# A nanobody against an Arthrobacter DUF397 protein

The surface this nanobody covers is a largely hydrophobic helix near the target's C-terminus, together with the tail that follows it and the nearby N-terminal loop. The target is a DUF397 domain-containing protein from an unclassified Arthrobacter, and its sequence may represent one domain. Nothing here has been measured: the structures are computed, and every statement about binding is inferred from them.

Target sequence: MIPKTVSELQYQIAQTRISPASYSIGEFGDDRSCIVQAPDGDWETFNGERGKKLDLRRWDDEGDACVFFVGTLWAQTMQLLHKDNL

Starting nanobody: QVQLVESGGGSVQAGGSLRLSCAASGSTFSILSAGWFRQAPGKEREGVAALYVSGGITYYANSVKGRFTVSLDNAKNTVYLQMNSLKPEDTALYYCAALVIVRDRDGDRTLEFYWGQGTQVTVSA

The predicted pose of the binder on its target:
Amino acid sequence: MIPKTVSELQYQIAQTRISPASYSIGEFGDDRSCIVQAPDGDWETFNGERGKKLDLRRWDDEGDACVFFVGTLWAQTMQLLHKDNL
Amino acid sequence: QVQLVESGGGSVQAGGSLRLSCAASGSTFSILSAGWFRQAPGKEREGVAALYVSGGITYYANSVKGRFTVSLDNAKNTVYLQMNSLKPEDTALYYCAALVIVRDRDGDRTLEFYWGQGTQVTVSA
């Protein structure tokens, strides 16, 4: 299923060989891909670096943020998801 | 169900160019992300080039930036890797991979991961 929530996203990514150090879900993390909810209720995706949010994008829909997050994370890590590694 | 088939591999002298193709076919689907990774004998797999289709966001390994270009022809569901200024260290088995969105009979969207069987690229000095 396509993840519609960050809980579903977390569960699905945990089933892969993607290192937990390469992403952060629900909170800021340096040197990794992040997806968090802003105080105003919108969702943010970004790369954390030295306390800053690089390539920041905002989403009003949690599901849209999750699809973007998984799609871009996959594109950066696809060699880890090959069937011989699963 | 989707199948990926790579083509365009072969042997070339250093400094030459090759264009790899990856044709995706099957049931109704859309490509969310696609790209290429490679593995040389005795080495770990490494990502080479990839794109996230919406907005055309691309990623490249540092070792290939400026030499390789990934692209997608949506009408043909075909992902390309243009490889220029090839070096002997580019010798590897190259795999295409795609993350696709498919719809089930209820109209719900699912994510599916597919990989090709690989195409050999050999670059001689």
């Amino acid at each position: 299923m396509i993840p519609k929530t960050v809980s579903e996203l977390q569960y699905q990514i945990a089933q892969t060989r993607i290192s937990p150090a390469s992403y952060s879900i629900g909170e800021f993390g340096d040197d990794r891909s992040c997806i968090v909810q802003a105080p105003d209720g919108d969702w943010e995706t970004f790369n954390g670096e030295r306390g800053k949010k690089l390539d920041l994008r905002r989403w009003d829909d949690e599901g849209d943020a999750c699809v973007f997050f998984v799609g871009t994370l996959w594109a950066q890590t696809m060699q880890l998801l090959h069937k011989d590694n699963l | 169900q989707v199948q990926l088939v790579e083509s365009g591999g072969g042997s070339v002298q250093a400094g030459g160019s090759l264009r790899l193709s990856c044709a995706a076919s099957g049931s109704t689907f859309s490509i969310l992300s696609a790209g290429w990774f490679r593995q040389a004998p005795g080495k770990e797999r490494e990502g080479v080039a990839a794109l996230y289709v919406s907005g055309g966001i691309t990623y490249y390994a540092n070792s290939v930036k400026g030499r390789f270009t990934v692209s997608l022809d949506n009408a043909k569901n075909t992902v390309y890797l243009q490889m220029n200024s090839l070096k002997p260290e580019d010798t590897a088995l190259y795999y295409c991979a795609a993350l696709v969105i498919v719809r089930d009979r209820d109209g719900d969207r699912t994510l599916e991961f597919y990989w090709g069987q690989g195409t050999q690229v050999t670059v001689s000095a």

Residues are numbered sequentially along each chain, without an antibody numbering scheme. Each design makes one edit to the parent, meaning the best design up to that point.

## CDR3 beside the target's Trp74

The first design makes the edit L99W in CDR3 and is much less likely to bind, by the model. In the parent, the binder's Leu99 rests against the target's Trp74. With tryptophan there, the model cannot place the nanobody with confidence. A rigid double ring may simply need more room than the site offers.

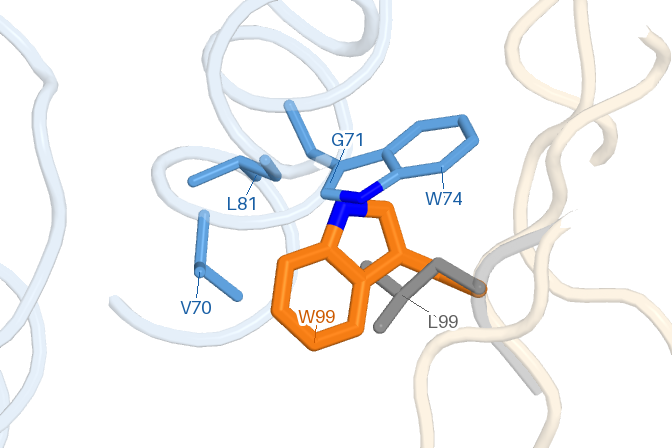
L99W is overlaid on the parent's pose near the target's Val70, Gly71, Trp74 and Leu81, with the old side chain gray, the new one orange and target residues blue. These views use one predicted model apiece and draw its polar contacts as dashes; only those that persist from model to model count as bonds in the text.

L99F, at the same position, is predicted to bind far worse. Phenylalanine still meets the target's Trp74, so keeping that contact is not enough. Taken together, the two aromatic edits suggest that leucine's compact, branched shape suits this spot better than a flat ring.

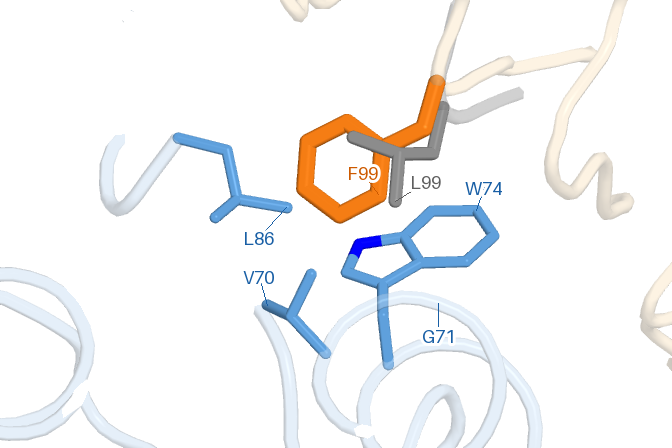
L99F is shown with the target's Val70, Gly71, Trp74 and Leu86.

With F113L, also in CDR3, predicted binding stays about the same. Leucine lies against the target's Trp74 just as phenylalanine does, which implies that an aromatic ring is dispensable here. The starting design remains the parent.

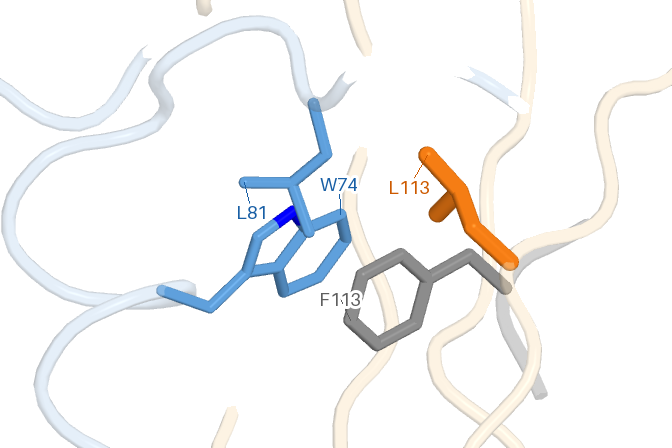
F113L appears beside the target's Trp74 and Leu81.

## The helix face and the N-terminal loop

The CDR1 edit G35M is expected to hurt badly. The binder's Gly35 only grazes the target's Met78, and the methionine variant has no reliable modelled pose. Sparse contact need not mean a cavity waiting to be filled: the absence of a side chain may be what lets the helix come close.

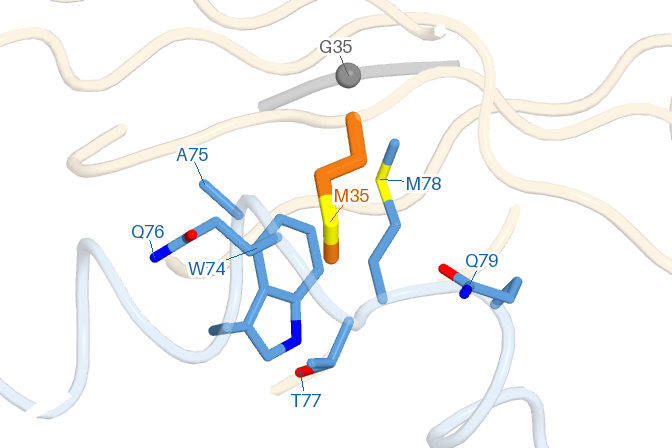
G35M is superimposed on the parent's pose, alongside the target's stretch from Trp74 to Gln79.

The modelled interface deteriorates sharply with I101S in CDR3. The parent's Ile101 sits against Ile2 in the target's N-terminal loop, whereas the serine variant yields no convincing placement. A small polar side chain gives up that hydrophobic contact and may also support the CDR3 loop less well.

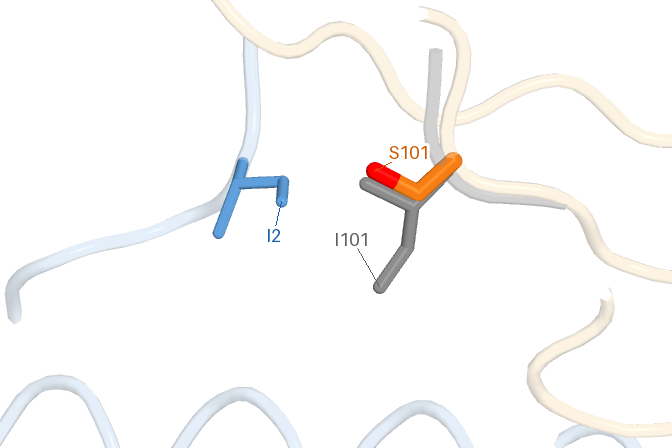
I101S is laid over the parent's pose next to the target's Ile2.

L111Y, further along CDR3, makes the nanobody much less likely to bind in the model. Leu111 is another of the binder's partners for the target's Ile2, and with tyrosine the pose becomes uncertain. The longer ring and its polar hydroxyl are plausibly a poor match for this aliphatic contact.

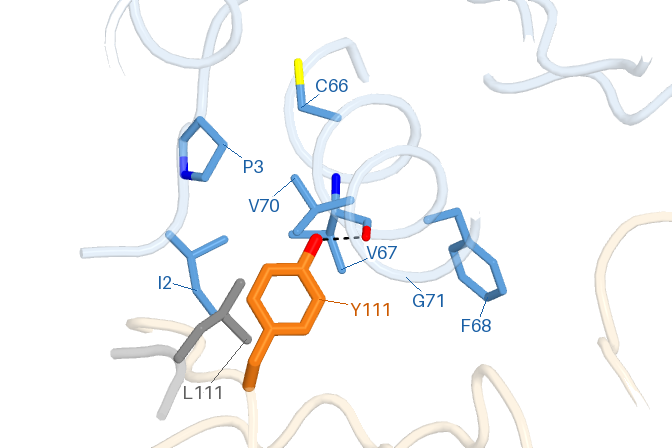
L111Y is shown with the target's Ile2, Pro3 and residues around Val67 and Val70.

In CDR2, Y52W is predicted to bind far worse. The binder's Tyr52 lies along the helix against the target's Phe68, Gly71 and Thr72. Tryptophan leaves the model without a trustworthy pose, perhaps because its wider ring cannot settle as closely over the glycine. The parent is still the starting design.

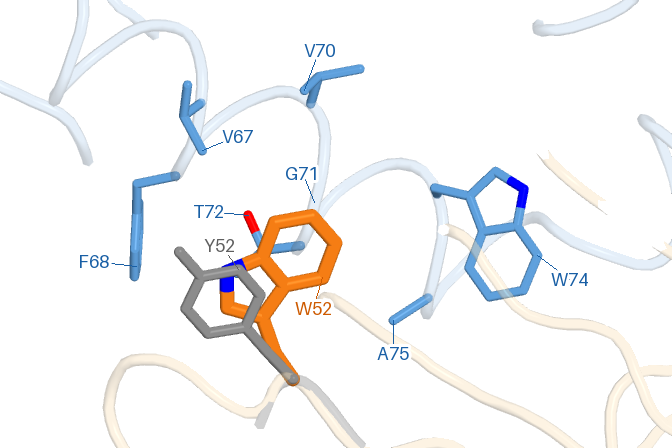
Y52W is placed on the parent's pose beside the target's helix, including Phe68, Gly71 and Thr72.

## The base of CDR3 and the CDR2 loop

F113D improves the modelled interface. Where the binder's phenylalanine only rests against the target's Trp74, aspartate keeps the contact and adds a hydrogen bond. Tryptophan is mostly hydrophobic, but its ring NH is a donor that a carboxylate can accept from. Since leucine makes no difference here, the new bond is a likelier explanation than the smaller size. This design becomes the parent.

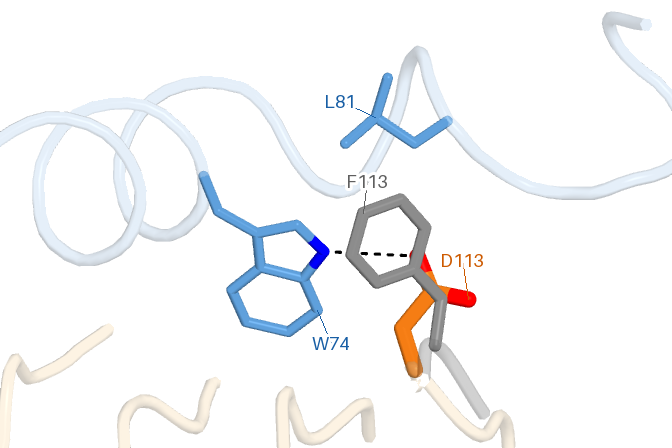
F113D is shown next to the target's Trp74 and Leu81.

Predicted binding is essentially unchanged by S54G in CDR2. Neither serine nor glycine makes a consistent contact with the target, and any added loop flexibility has no evident effect. The parent keeps Ser54.

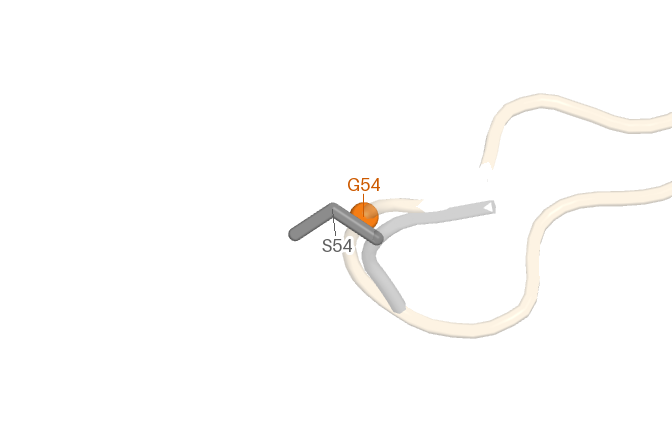
S54G is shown alone, with no target residue near enough to draw.

D113Q is about as likely to bind as the parent, by the model. Glutamine retains the hydrogen bond to the target's Trp74, though it no longer packs against that residue. It also touches the target's Leu80 and hydrogen-bonds to the backbone of Leu81, while the binder's Phe37 gains contact with Leu80. A neutral amide doing as well as aspartate suggests that the position rewards hydrogen bonding more than charge. The extra contacts bring no net gain, so Asp113 stays.

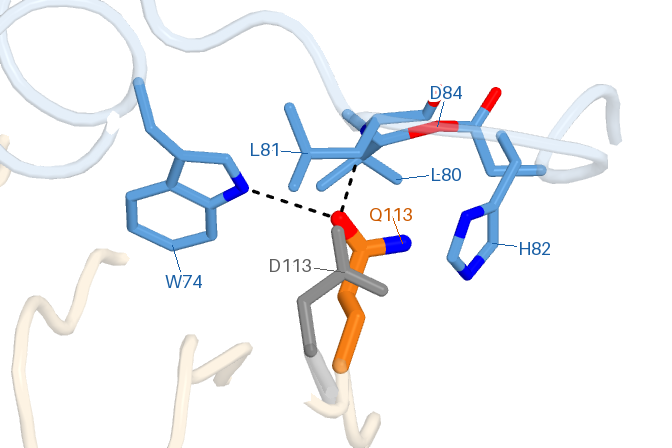
D113Q appears among the target's Trp74, Leu80, Leu81, His82 and Asp84.

At the neighbouring CDR3 position, E112D is expected to help. The binder's Glu112 has no lasting contact with the target, but aspartate lies against the target's His82 and hydrogen-bonds to it. The charge is the same, so the shorter, less flexible side chain probably positions its carboxylate better. Elsewhere, the binder's Tyr95 meets the target's Leu86, and Leu99 and Leu111 both reach the target's Val70, so the benefit may extend beyond one bond. The parent now carries both F113D and E112D.

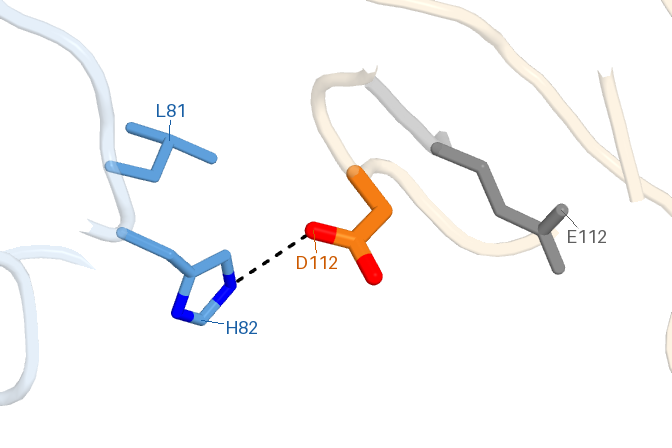
E112D is shown beside the target's Leu81 and His82.

## CDR1 and CDR2 along the helix

The CDR1 edit S33I is predicted to bind much worse. The binder's Ser33 hydrogen-bonds to the backbone of the target's Gly71 and touches Trp74. Isoleucine contacts both residues but has no hydroxyl to make the bond, and the pose shifts. The binder's Leu32 leaves the target's Val67 and Gly71 for Ile2, and the binder's Arg45 loses the target's Leu86. New contacts do not compensate, including a hydrogen bond from the binder's Tyr52 to the target's Thr72 and packing of the binder's Ile57 on the target's Trp59. A small hydrogen-bonding residue seems to help hold the nanobody in register on the helix.

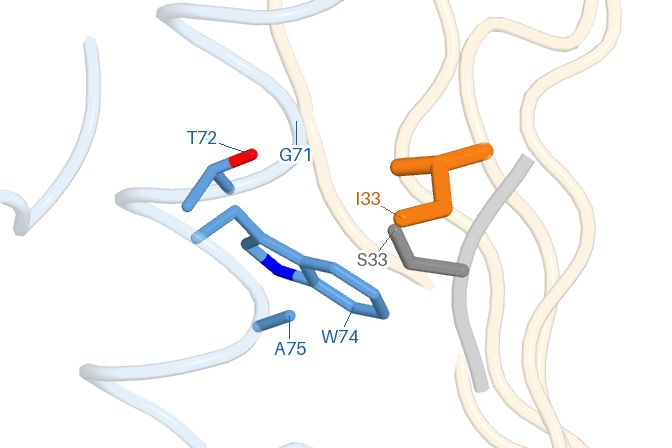
S33I is shown against the target's Gly71, Thr72, Trp74 and Ala75.

L51F in CDR2 leaves the modelled interface about as good as the parent's. Both side chains merely brush the target's Ala75, so the ring adds little. A backbone hydrogen bond between the binder's Arg109 and the target's Ile2 disappears without apparent cost. The edit is not carried forward.

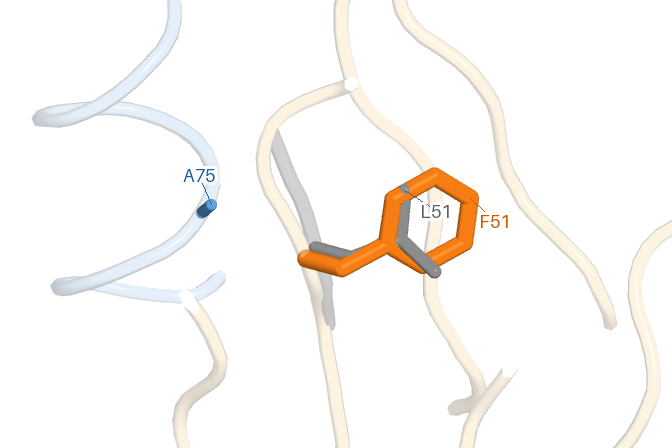
L51F appears near the target's Ala75.

With Y52H, the nanobody is more likely to bind, by the model. Histidine keeps tyrosine's contacts with the target's Phe68, Gly71 and Thr72 and adds a hydrogen bond to the backbone of Phe68. Set against the tryptophan result, this suggests that the site favors a compact ring with a donor close to the helix. The gain comes even though the binder's Ile57 loses contact with the target's Phe68 and the binder's Arg109 loses its backbone bond to Ile2. Y52H joins the two aspartates in the parent.

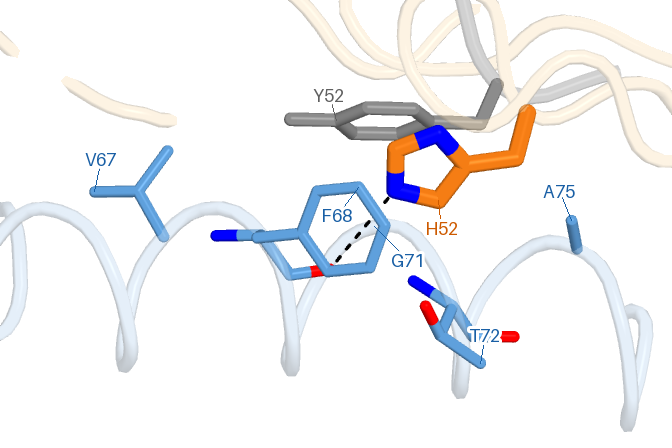
Y52H is shown with the target's Val67, Phe68, Gly71, Thr72 and Ala75.

## Side chains early in CDR3

The modelled interface deteriorates with I101L. In this parent, the binder's Ile101 makes only glancing contact with the target's Val67. Leucine reaches the target's Ile2, but the binder's Leu32 and Asp112 lose their packing on the target's Gly71 and His82, respectively. Because serine also fares poorly here, hydrophobicity alone seems insufficient. Isoleucine's branching near the backbone may help shape the loop.

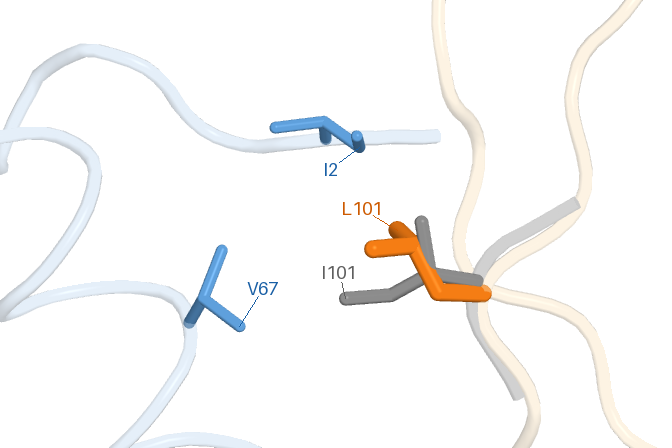
I101L is shown with the target's Ile2 and Val67.

A98K is expected to hurt severely. Alanine and lysine alike hardly touch the target's Trp74, so the contacts do not explain the result. A long, charged side chain might disturb the nanobody's own packing at the base of CDR3. The parent keeps Ala98.

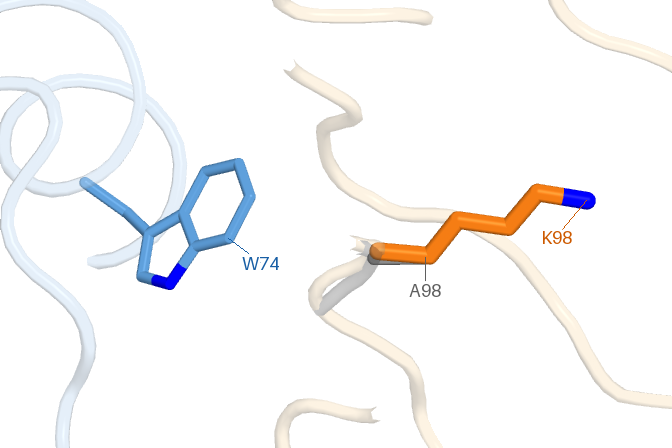
A98K appears near the target's Trp74.

## What the target asks of a binder

The best design overall carries Y52H, E112D and F113D, and it is predicted to bind far better than the start, with a confidently modelled interface.

Final nanobody: QVQLVESGGGSVQAGGSLRLSCAASGSTFSILSAGWFRQAPGKEREGVAALHVSGGITYYANSVKGRFTVSLDNAKNTVYLQMNSLKPEDTALYYCAALVIVRDRDGDRTLDDYWGQGTQVTVSA

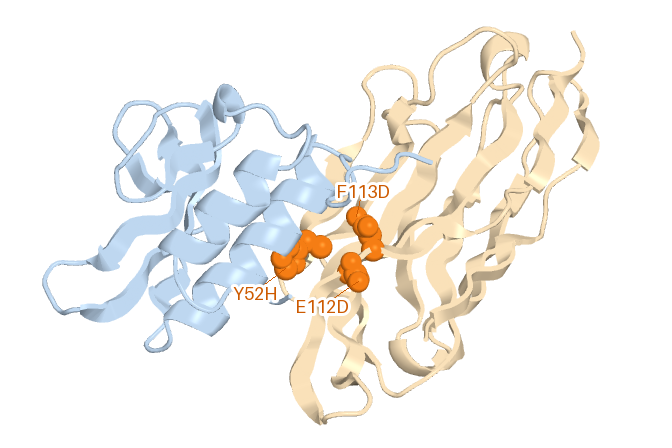
The whole final complex shows the target in pale blue and the binder in pale orange, with side chains that differ from the start as orange spheres.

The predictions favor close hydrophobic packing on the target's helix, supplemented by well-placed hydrogen bonds. The target's Trp74 is central, contacted by the binder's Ser33, Ala97, Leu99 and Asp113. Binder position 113 does best with a hydrogen-bond acceptor, either aspartate or glutamine. Aspartate is preferred over glutamate at 112, facing the target's His82. Serine at 33 and histidine at 52 supply compact partners for the backbone of the target's Gly71 and Phe68.

Among the binder's nonpolar positions, the model prefers leucine at 99 and 111, which cover the target's Val70 and, respectively, Trp74 and Ile2. It also prefers isoleucine at 101. The framework residues Phe37, Arg45, Tyr95 and Trp115 cover the target's tail around Leu80 and Leu86, although no edit tests them. Binder positions 51 and 54 tolerate the substitutions tried.

The main thing to avoid, according to these predictions, is added bulk: aromatic rings at binder positions 99 and 111, tryptophan at 52, isoleucine at 33, or long side chains in place of Gly35 and Ala98. Every edit that improves predicted binding instead introduces a smaller polar side chain that makes a new hydrogen bond to the target.